Designing an antibody Fv against a RelE/ParE family toxin

The target is a type II toxin-antitoxin system RelE/ParE family toxin from Micrococcales: MTTNQNWDVQVLPTAAKTMKKLDPQVLRRIRKDINQLRTVEEPWKACKALSGPLAGYWRRRVGDYRLIMYFERNQLVIVLTDVGHRSSIYS

The starting antibody Fv is: VH: EVQLVQSGAEVKKPGSSVKVSCKASGYDVLYAPNHWVRQAPGQSLEWIGYIQPFADYTDYNQKFKNRATLTVDNPTNTAYMELSSLRSEDTAFYYCVNKVVYEYYWGQGTLVTVSS VL: DIQLTQSPSTLSASVGDRVTITCRASESISYGGSDRLTWFQQKPGKAPKLLMYAANTLASGVPSRFSGSGSGTEFTLTISSLQPDDFATYYCQQGRKPPGSFGQGTKVEVK

A model of the two together, with the target as the first chain:
């Protein structure tokens, strides 16, 4: 695909709270990663599908952080549900 | 319930700037994309741009890229659209629009009239 | 930019009529497994209202007399039996490629 279509991003309250507390350099890296992902026609192919209780959700790594999301295809929306450091999200 | 209340009508001279506010209630402007759309009287709709603060994304229709500025003020839960170097063809109703999955919430519109 | 052309520009109809509005895109607006077409309804002095997204999916609270069809570059909005509340201007919008362009509108007015 050669088109420049962008997915919209919605950031849920849990993810937003975490992003507000991040070091500016980490936040910049996460924002840059999300802005890249928005340009991909099938962004789930660049993410790891989760299973079990999180079936239907996807994970993406940015350094020591994990982004948890799902994709609403009819509205072309990436819904960022959680952001966490790998040490806290592994519990 | 989600509600978007925009600032009142403005009359401006060519070459000046306007800043339209959009106060959200029942929803945090930081959680979803904030779009701005305009409609000249009797004409179709025209997309101006979009801002998503936590995704650090702002994009503009190229037509407005050098004249439009979109911002959000978190403490007041208010989105802003500023348009500079106004011309008579900028006379239009300006709308803020929050796009949430399966829903579009529109402000009531702000008439900006540019006349010499 | 993707251009959307609606037809007709104006349509005169009576309550009970079947109404069909078309929207043609200058290039395919299929992306991410769906067609990126949104329909809005607008009444005078009011902001547009979401009617339909993904070409054929009704928004919440929209009556079932509204339906959408088409794919790629050709789309239709159909009102199976026009009601008094349906006299309005209808716009299509594409979400395939920035800027999210709108059709010029179709005004449905009383015959």
């Amino acid at each position: 695909m050669t088109t420049n279509q962008n997915w919209d991003v919605q950031v849920l309250p849990t993810a937003a709270k975490t992003m507000k507390k991040l070091d500016p350099q980490v936040l910049r890296r996460i924002r840059k990663d999300i802005n890249q992902l928005r340009t991909v026609e099938e962004p789930w192919k660049a993410c790891k599908a989760l299973s079990g209780p999180l079936a239907g959700y996807w994970r993406r790594r940015v350094g020591d952080y994990r982004l948890i999301m799902y994709f609403e295809r009819n509205q072309l929306v990436i819904v960022l549900t959680d952001v966490g450091h790998r040490s806290s999200i592994y519990s | 319930e989600v509600q978007l209340v925009q600032s009142g009508a403005e009359v401006k001279k060519p070459g000046s700037s306007v800043k339209v506010s959009c106060k959200a209630s029942g929803y945090d402007v930081l959680y979803a994309p904030n779009h701005w759309v305009r409609q000249a009287p009797g004409q179709s709709l025209e997309w101006i741009g979009y801002i998503q603060p936590f995704a650090d994304y702002t994009d503009y229709n190229q037509k407005f890229k050098n004249r439009a500025t979109l911002t959000v003020d978190n403490p007041t839960n208010t989105a802003y659209m500023e348009l500079s170097s106004l011309r008579s063809e900028d006379t239009a109703f300006y709308y803020c629009v929050n796009k949430v999955v399966y829903e579009y919430y529109w402000g009531q519109g702000t008439l900006v009239t540019v006349s010499s | 930019d993707i251009q959307l052309t609606q037809s007709p520009s104006t349509l005169s109809a009576s309550v009970g009529d079947r109404v069909t509005i078309t929207c043609r895109a200058s290039e395919s607006i299929s992306y991410g497994g769906s067609d990126r077409l949104t329909w809005f309804q607008q009444k005078p002095g009011k902001a547009p209202k979401l009617l339909m997204y993904a070409a054929n999916t009704l928004a919440s609270g929209v009556p079932s007399r509204f339906s959408g069809s088409g794919s790629g570059t050709e789309f239709t909005l159909t009102i199976s039996s026009l009601q008094p509340d349906d006299f309005a201007t209808y716009y299509c919008q594409q979400g395939r490629k920035p800027p999210g362009s709108f059709g010029q509108g179709t005004k449905v007015e009383v015959k």

Numbering is sequential along each chain. Antibody residues are labelled VH or VL, and unlabelled residues are the target's. VH lies along the strand from Asp8 to Val11 and reaches the helices bearing Met19 and Arg31, while VL meets loops around Gln5, Glu41 and Asn74. Nothing here is measured; every structure and effect is a prediction.

1. Glutamate in place of VH Asp56, with leucine in place of VL Lys97, leaves predicted affinity about level. The longer acid forms a salt bridge with Arg31, while the leucine trades a backbone hydrogen bond to Gln5 for contact with Thr2 and Asn4. Gains and losses may cancel, and the starting design remains the running best.

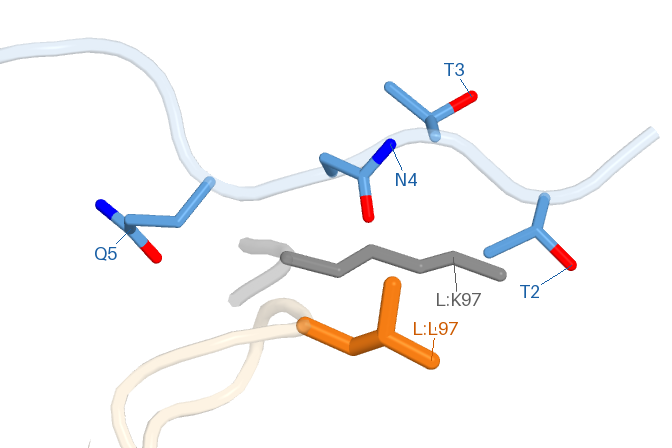
Leucine in place of VL Lys97 near Thr2 to Gln5, with the old side chain gray, the new orange and target residues blue. In every panel, a dashed line is a polar contact in that particular model; the description keeps to bonds found in a majority of the models.

2. With tryptophan in place of VH Val101 and asparagine in place of VL Tyr53, predicted affinity falls. The CDR-H3 valine rests against Glu72 and Val77, but the bulky indole lies against Leu12 instead, suggesting a poor fit. The smaller framework asparagine loses Asn74. Neither mutation is kept.

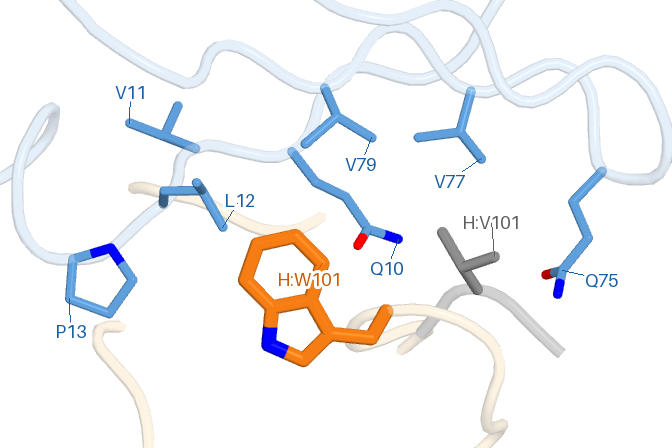
Tryptophan in place of VH Val101, with Gln10, Leu12 and Val77.

3. Asparagine in place of both VL Tyr53 and VL Arg96 makes little predicted difference, so the running best stands. The new amides hydrogen-bond to Gln75 and Gln5, respectively. Since VL Asn53 is tolerated here, the tryptophan is the likelier liability in round 2.

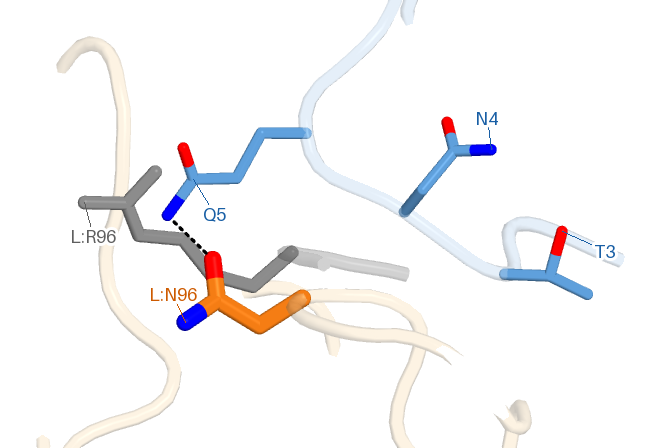
Asparagine in place of VL Arg96, beside Thr3, Asn4 and Gln5.

4. Tyrosine in place of VH Phe54 and glutamate in place of VH Ala55 are predicted to weaken binding greatly, and are dropped. No reliable pose emerges. The original CDR-H2 pair covers Val9, Val11, Ala16 and Met19, a nonpolar patch where burying a hydroxyl or a charge is plausibly costly.

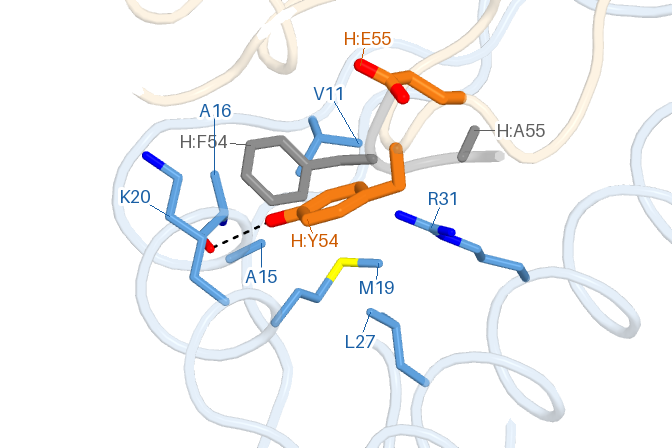
Tyrosine and glutamate in place of VH Phe54 and VH Ala55, near Val11, Met19 and Arg31.

5. A variant with tyrosine in place of VL Ala54 and glycine in place of VL Arg96 comes out behind in the prediction and is discarded. Its placement is uncertain. The ring might crowd Asn74, which the alanine touches, or glycine might loosen CDR-L3.

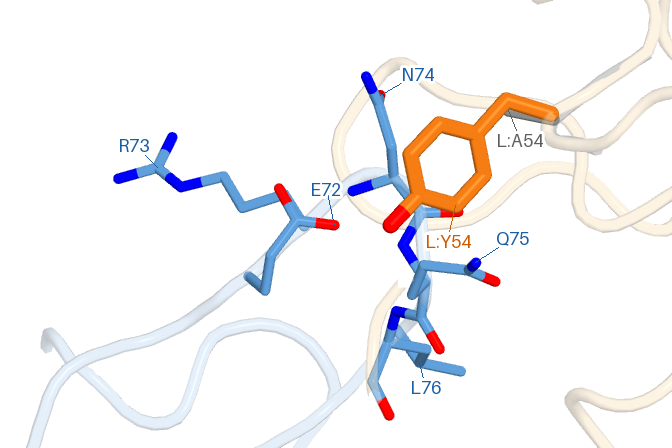
Tyrosine in place of VL Ala54, overlaid on the earlier pose beside Glu72 to Leu76.

6. This round puts valine in place of VH Pro33 and VL Ala54, glycine in place of VH Pro53, and phenylalanine in place of VL Tyr31. Predicted affinity falls, and all are rejected. The valines preserve contact with Asp8 and Asn74, but the phenylalanine, lacking a hydroxyl, loses the hydrogen bond to the Glu41 backbone. Removing prolines may also relax the VH loops.

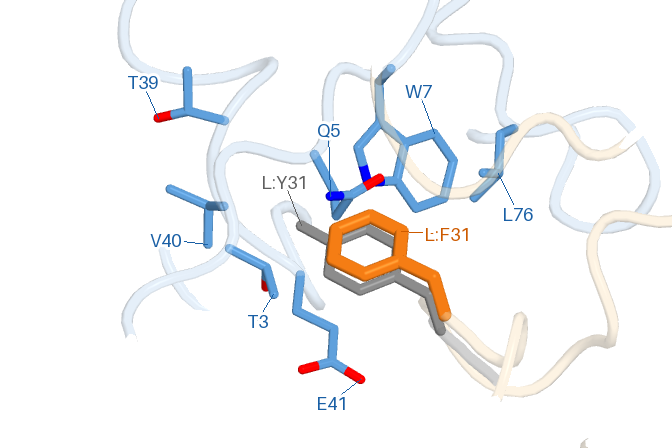
Phenylalanine in place of VL Tyr31, with Gln5, Glu41 and Leu76.

7. Phenylalanine in place of VH Tyr50 and VL Tyr31, lysine in place of VL Arg36 and proline in place of VL Arg96 are predicted to impair binding severely. The variant has no dependable pose and is set aside. In the running best, VL Arg36 hydrogen-bonds to the backbone of Arg73 and Asn74, an arrangement lysine may struggle to reproduce.

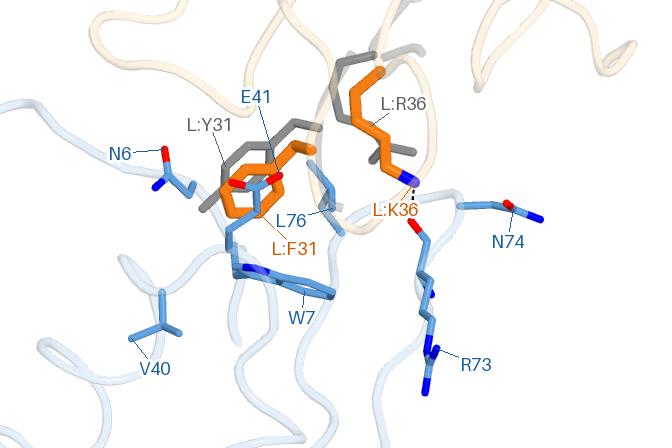
Phenylalanine and lysine in place of VL Tyr31 and VL Arg36, near Glu41, Arg73 and Asn74.

8. With phenylalanine in place of VH Tyr102 and glutamate in place of VL Gly32, predicted affinity falls sharply, and the running best is unchanged. The complex cannot be modelled with confidence. Possible causes are the removal of a hydroxyl that bonds to Glu72 and the arrival of an acid beside Glu41.

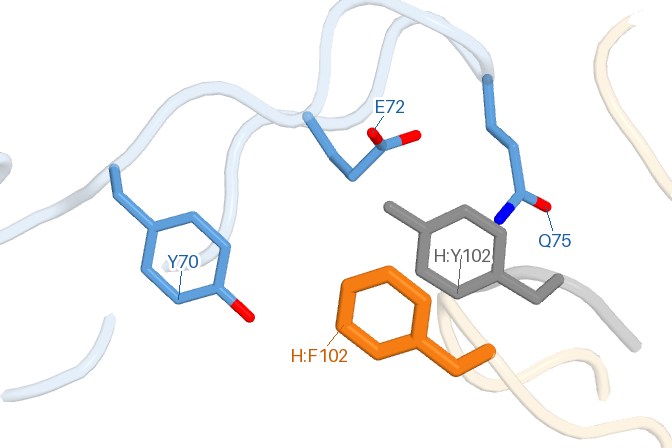
Phenylalanine in place of VH Tyr102, with Tyr70, Glu72 and Gln75.

9. Methionine in place of VH Ala55 and serine in place of VL Arg96 are predicted to strengthen binding greatly, giving a new running best. Alanine's packing extends only to Val9, whereas methionine also reaches Val11, Arg31 and Ile34, apparently filling a largely hydrophobic recess between strand and helix. The serine makes a backbone hydrogen bond with Gln5, so either mutation may contribute.

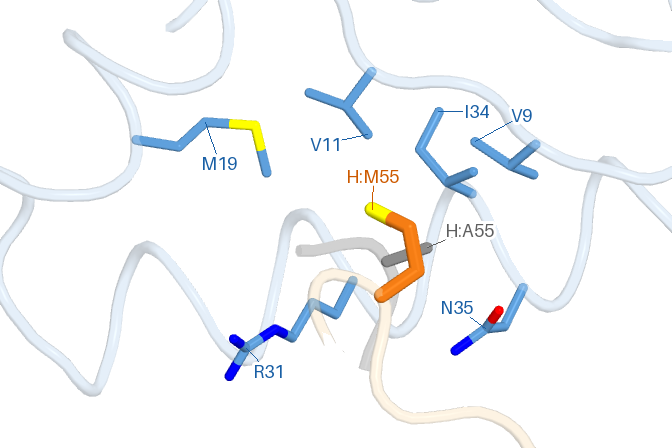
Methionine in place of VH Ala55, among Val9, Val11, Arg31 and Ile34.

10. Methionine in place of VH Tyr102, with leucine in place of VL Tyr31, is far inferior by the score and is not retained. The methionine loses contact with Glu72, and the leucine loses Asn4, Leu76 and a hydrogen bond to Gln5. VL Arg36 also releases its backbone partners. Aliphatic chains seem poor substitutes for tyrosine on these partly polar surfaces.

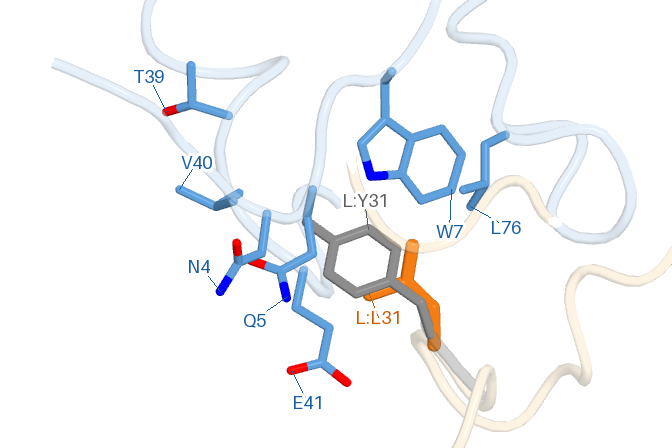
Leucine in place of VL Tyr31, with Asn4, Gln5, Glu41 and Leu76.

11. The mutations are leucine in place of VH Met55, isoleucine in place of VH Val101, arginine in place of VL Tyr31 and asparagine in place of VL Ser34. Predicted affinity falls steeply, and none is kept. The leucine misses Arg31, the isoleucine leaves Gln10 and Val77, and the arginine retains only Glu41. The asparagine bonds to Asn74, but VL Arg36 again loses its hydrogen bonds to that loop.

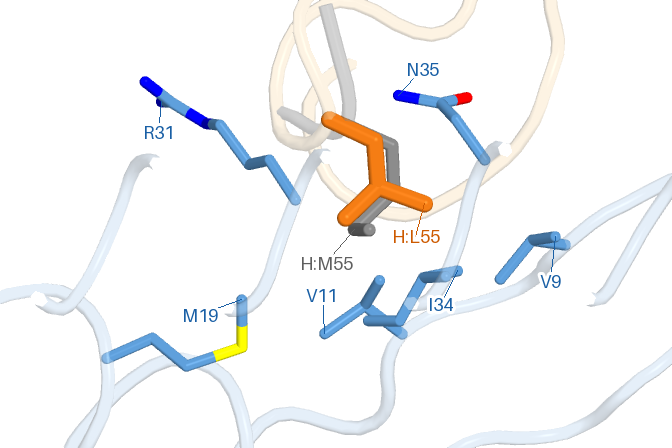
Leucine in place of VH Met55, among Val9, Val11, Arg31 and Ile34.

12. Tyrosine in place of VH Pro33, leucine in place of VH Val101 and VL Gly33, and arginine in place of VL Ser96 are together predicted to improve binding. This becomes the running best. The CDR-H1 tyrosine keeps proline's contact with Asp8 and adds hydrogen bonds to Arg38 and the Val9 backbone, while the restored arginine adds one to Gln5. Both leucines only graze the target. The new polar contacts plausibly outweigh VH Tyr31 and VH Gln52 losing their bonds to the strand.

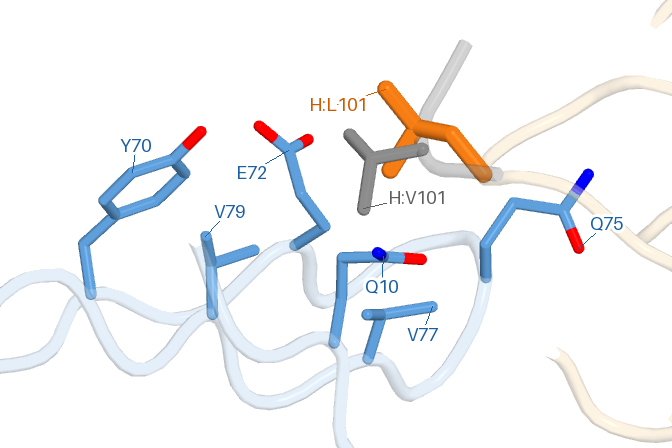
Leucine in place of VH Val101, near Gln10, Glu72, Gln75 and Val77.

13. Serine in place of VL Gly32 and tyrosine in place of VL Thr57 leave predicted affinity essentially unchanged, and are not adopted. The serine adds a hydrogen bond to Glu41 and the tyrosine meets Asn74, but VL Arg96 loses its backbone bond with Gln5. Extra contacts need not bring a net gain.

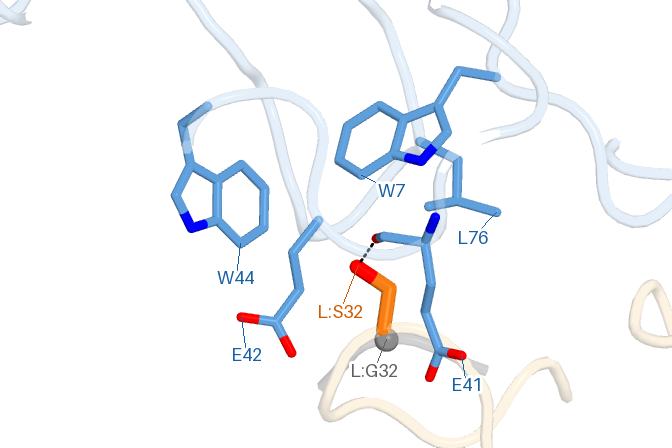
Serine in place of VL Gly32, with Trp7, Glu41 and Leu76.

14. Histidine in place of VH Tyr50, with arginine in place of VL Tyr31, comes out behind in the prediction, so the running best holds. The shorter histidine loses Thr3 and the hydrogen bond to Arg38. The arginine still bonds to the Gln5 and Thr39 backbone, but gives up Leu76 and the bond to Glu41, suggesting that it only partly mimics tyrosine.

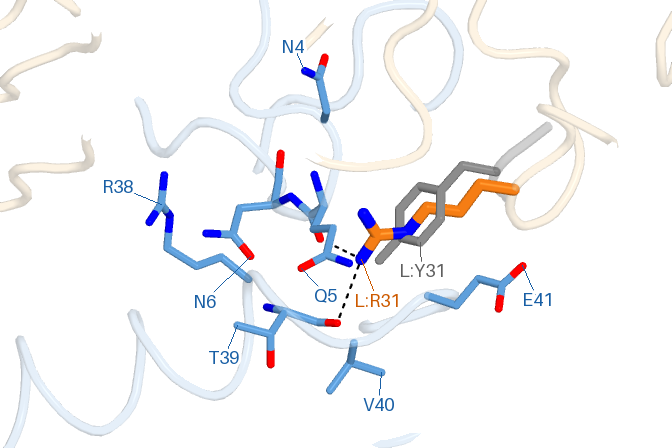
Arginine in place of VL Tyr31, with Gln5, Thr39 and Glu41.

15. Leucine in place of both VH Phe54 and VH Met55 is predicted to weaken binding, and the pair is rejected. VH Leu54 falls short of Lys20, while VH Leu55 touches Val9 and Val11 but loses Met19, Arg31 and Ile34. Reach and shape appear to matter as well as hydrophobicity.

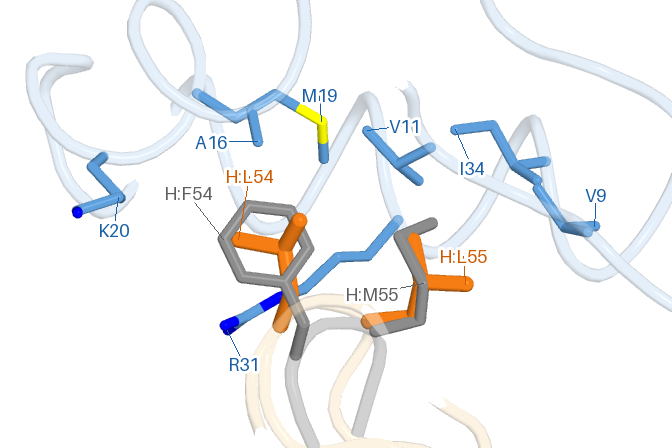
Leucine in place of VH Phe54 and VH Met55, with Val11, Met19, Lys20 and Ile34.

The best design comes from round 12. It differs from the start by VH Tyr33, VH Met55, VH Leu101 and VL Leu33, and is far ahead in predicted affinity, with a confidently modelled interface: VH: EVQLVQSGAEVKKPGSSVKVSCKASGYDVLYAYNHWVRQAPGQSLEWIGYIQPFMDYTDYNQKFKNRATLTVDNPTNTAYMELSSLRSEDTAFYYCVNKVLYEYYWGQGTLVTVSS VL: DIQLTQSPSTLSASVGDRVTITCRASESISYGLSDRLTWFQQKPGKAPKLLMYAANTLASGVPSRFSGSGSGTEFTLTISSLQPDDFATYYCQQGRKPPGSFGQGTKVEVK

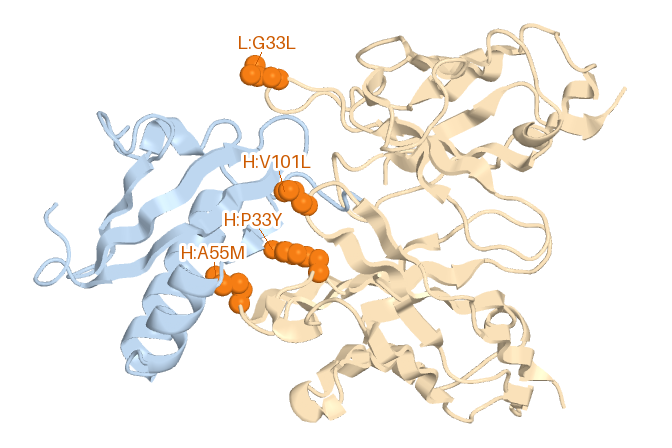
The final complex, with the target pale blue, the binder pale orange and side chains that differ from the start as orange spheres.

Because every round combines mutations, preferences at single positions are inferences. The predictions favor an aromatic ring at VH Phe54 and a long, flexible, nonpolar chain at VH Met55, covering the patch around Val11, Met19 and Ile34. They favor tyrosines where packing and hydrogen bonding coincide: VH Tyr33 and VH Tyr50 near Arg38, VH Tyr102 at Glu72, and VL Tyr31 between Gln5, Glu41 and Leu76. Every variant replacing VL Tyr31 falls behind. The best model also retains VH Lys99 paired with Asp8 and VL Arg36 bonded to the Asn74 backbone, while VL position 96 accepts several polar side chains.

The predictions argue against polar or charged groups on the hydrophobic patch, leucine at VH position 55, tryptophan at VH position 101, an acid facing Glu41, and the loss of tyrosine hydroxyls that bond to the target.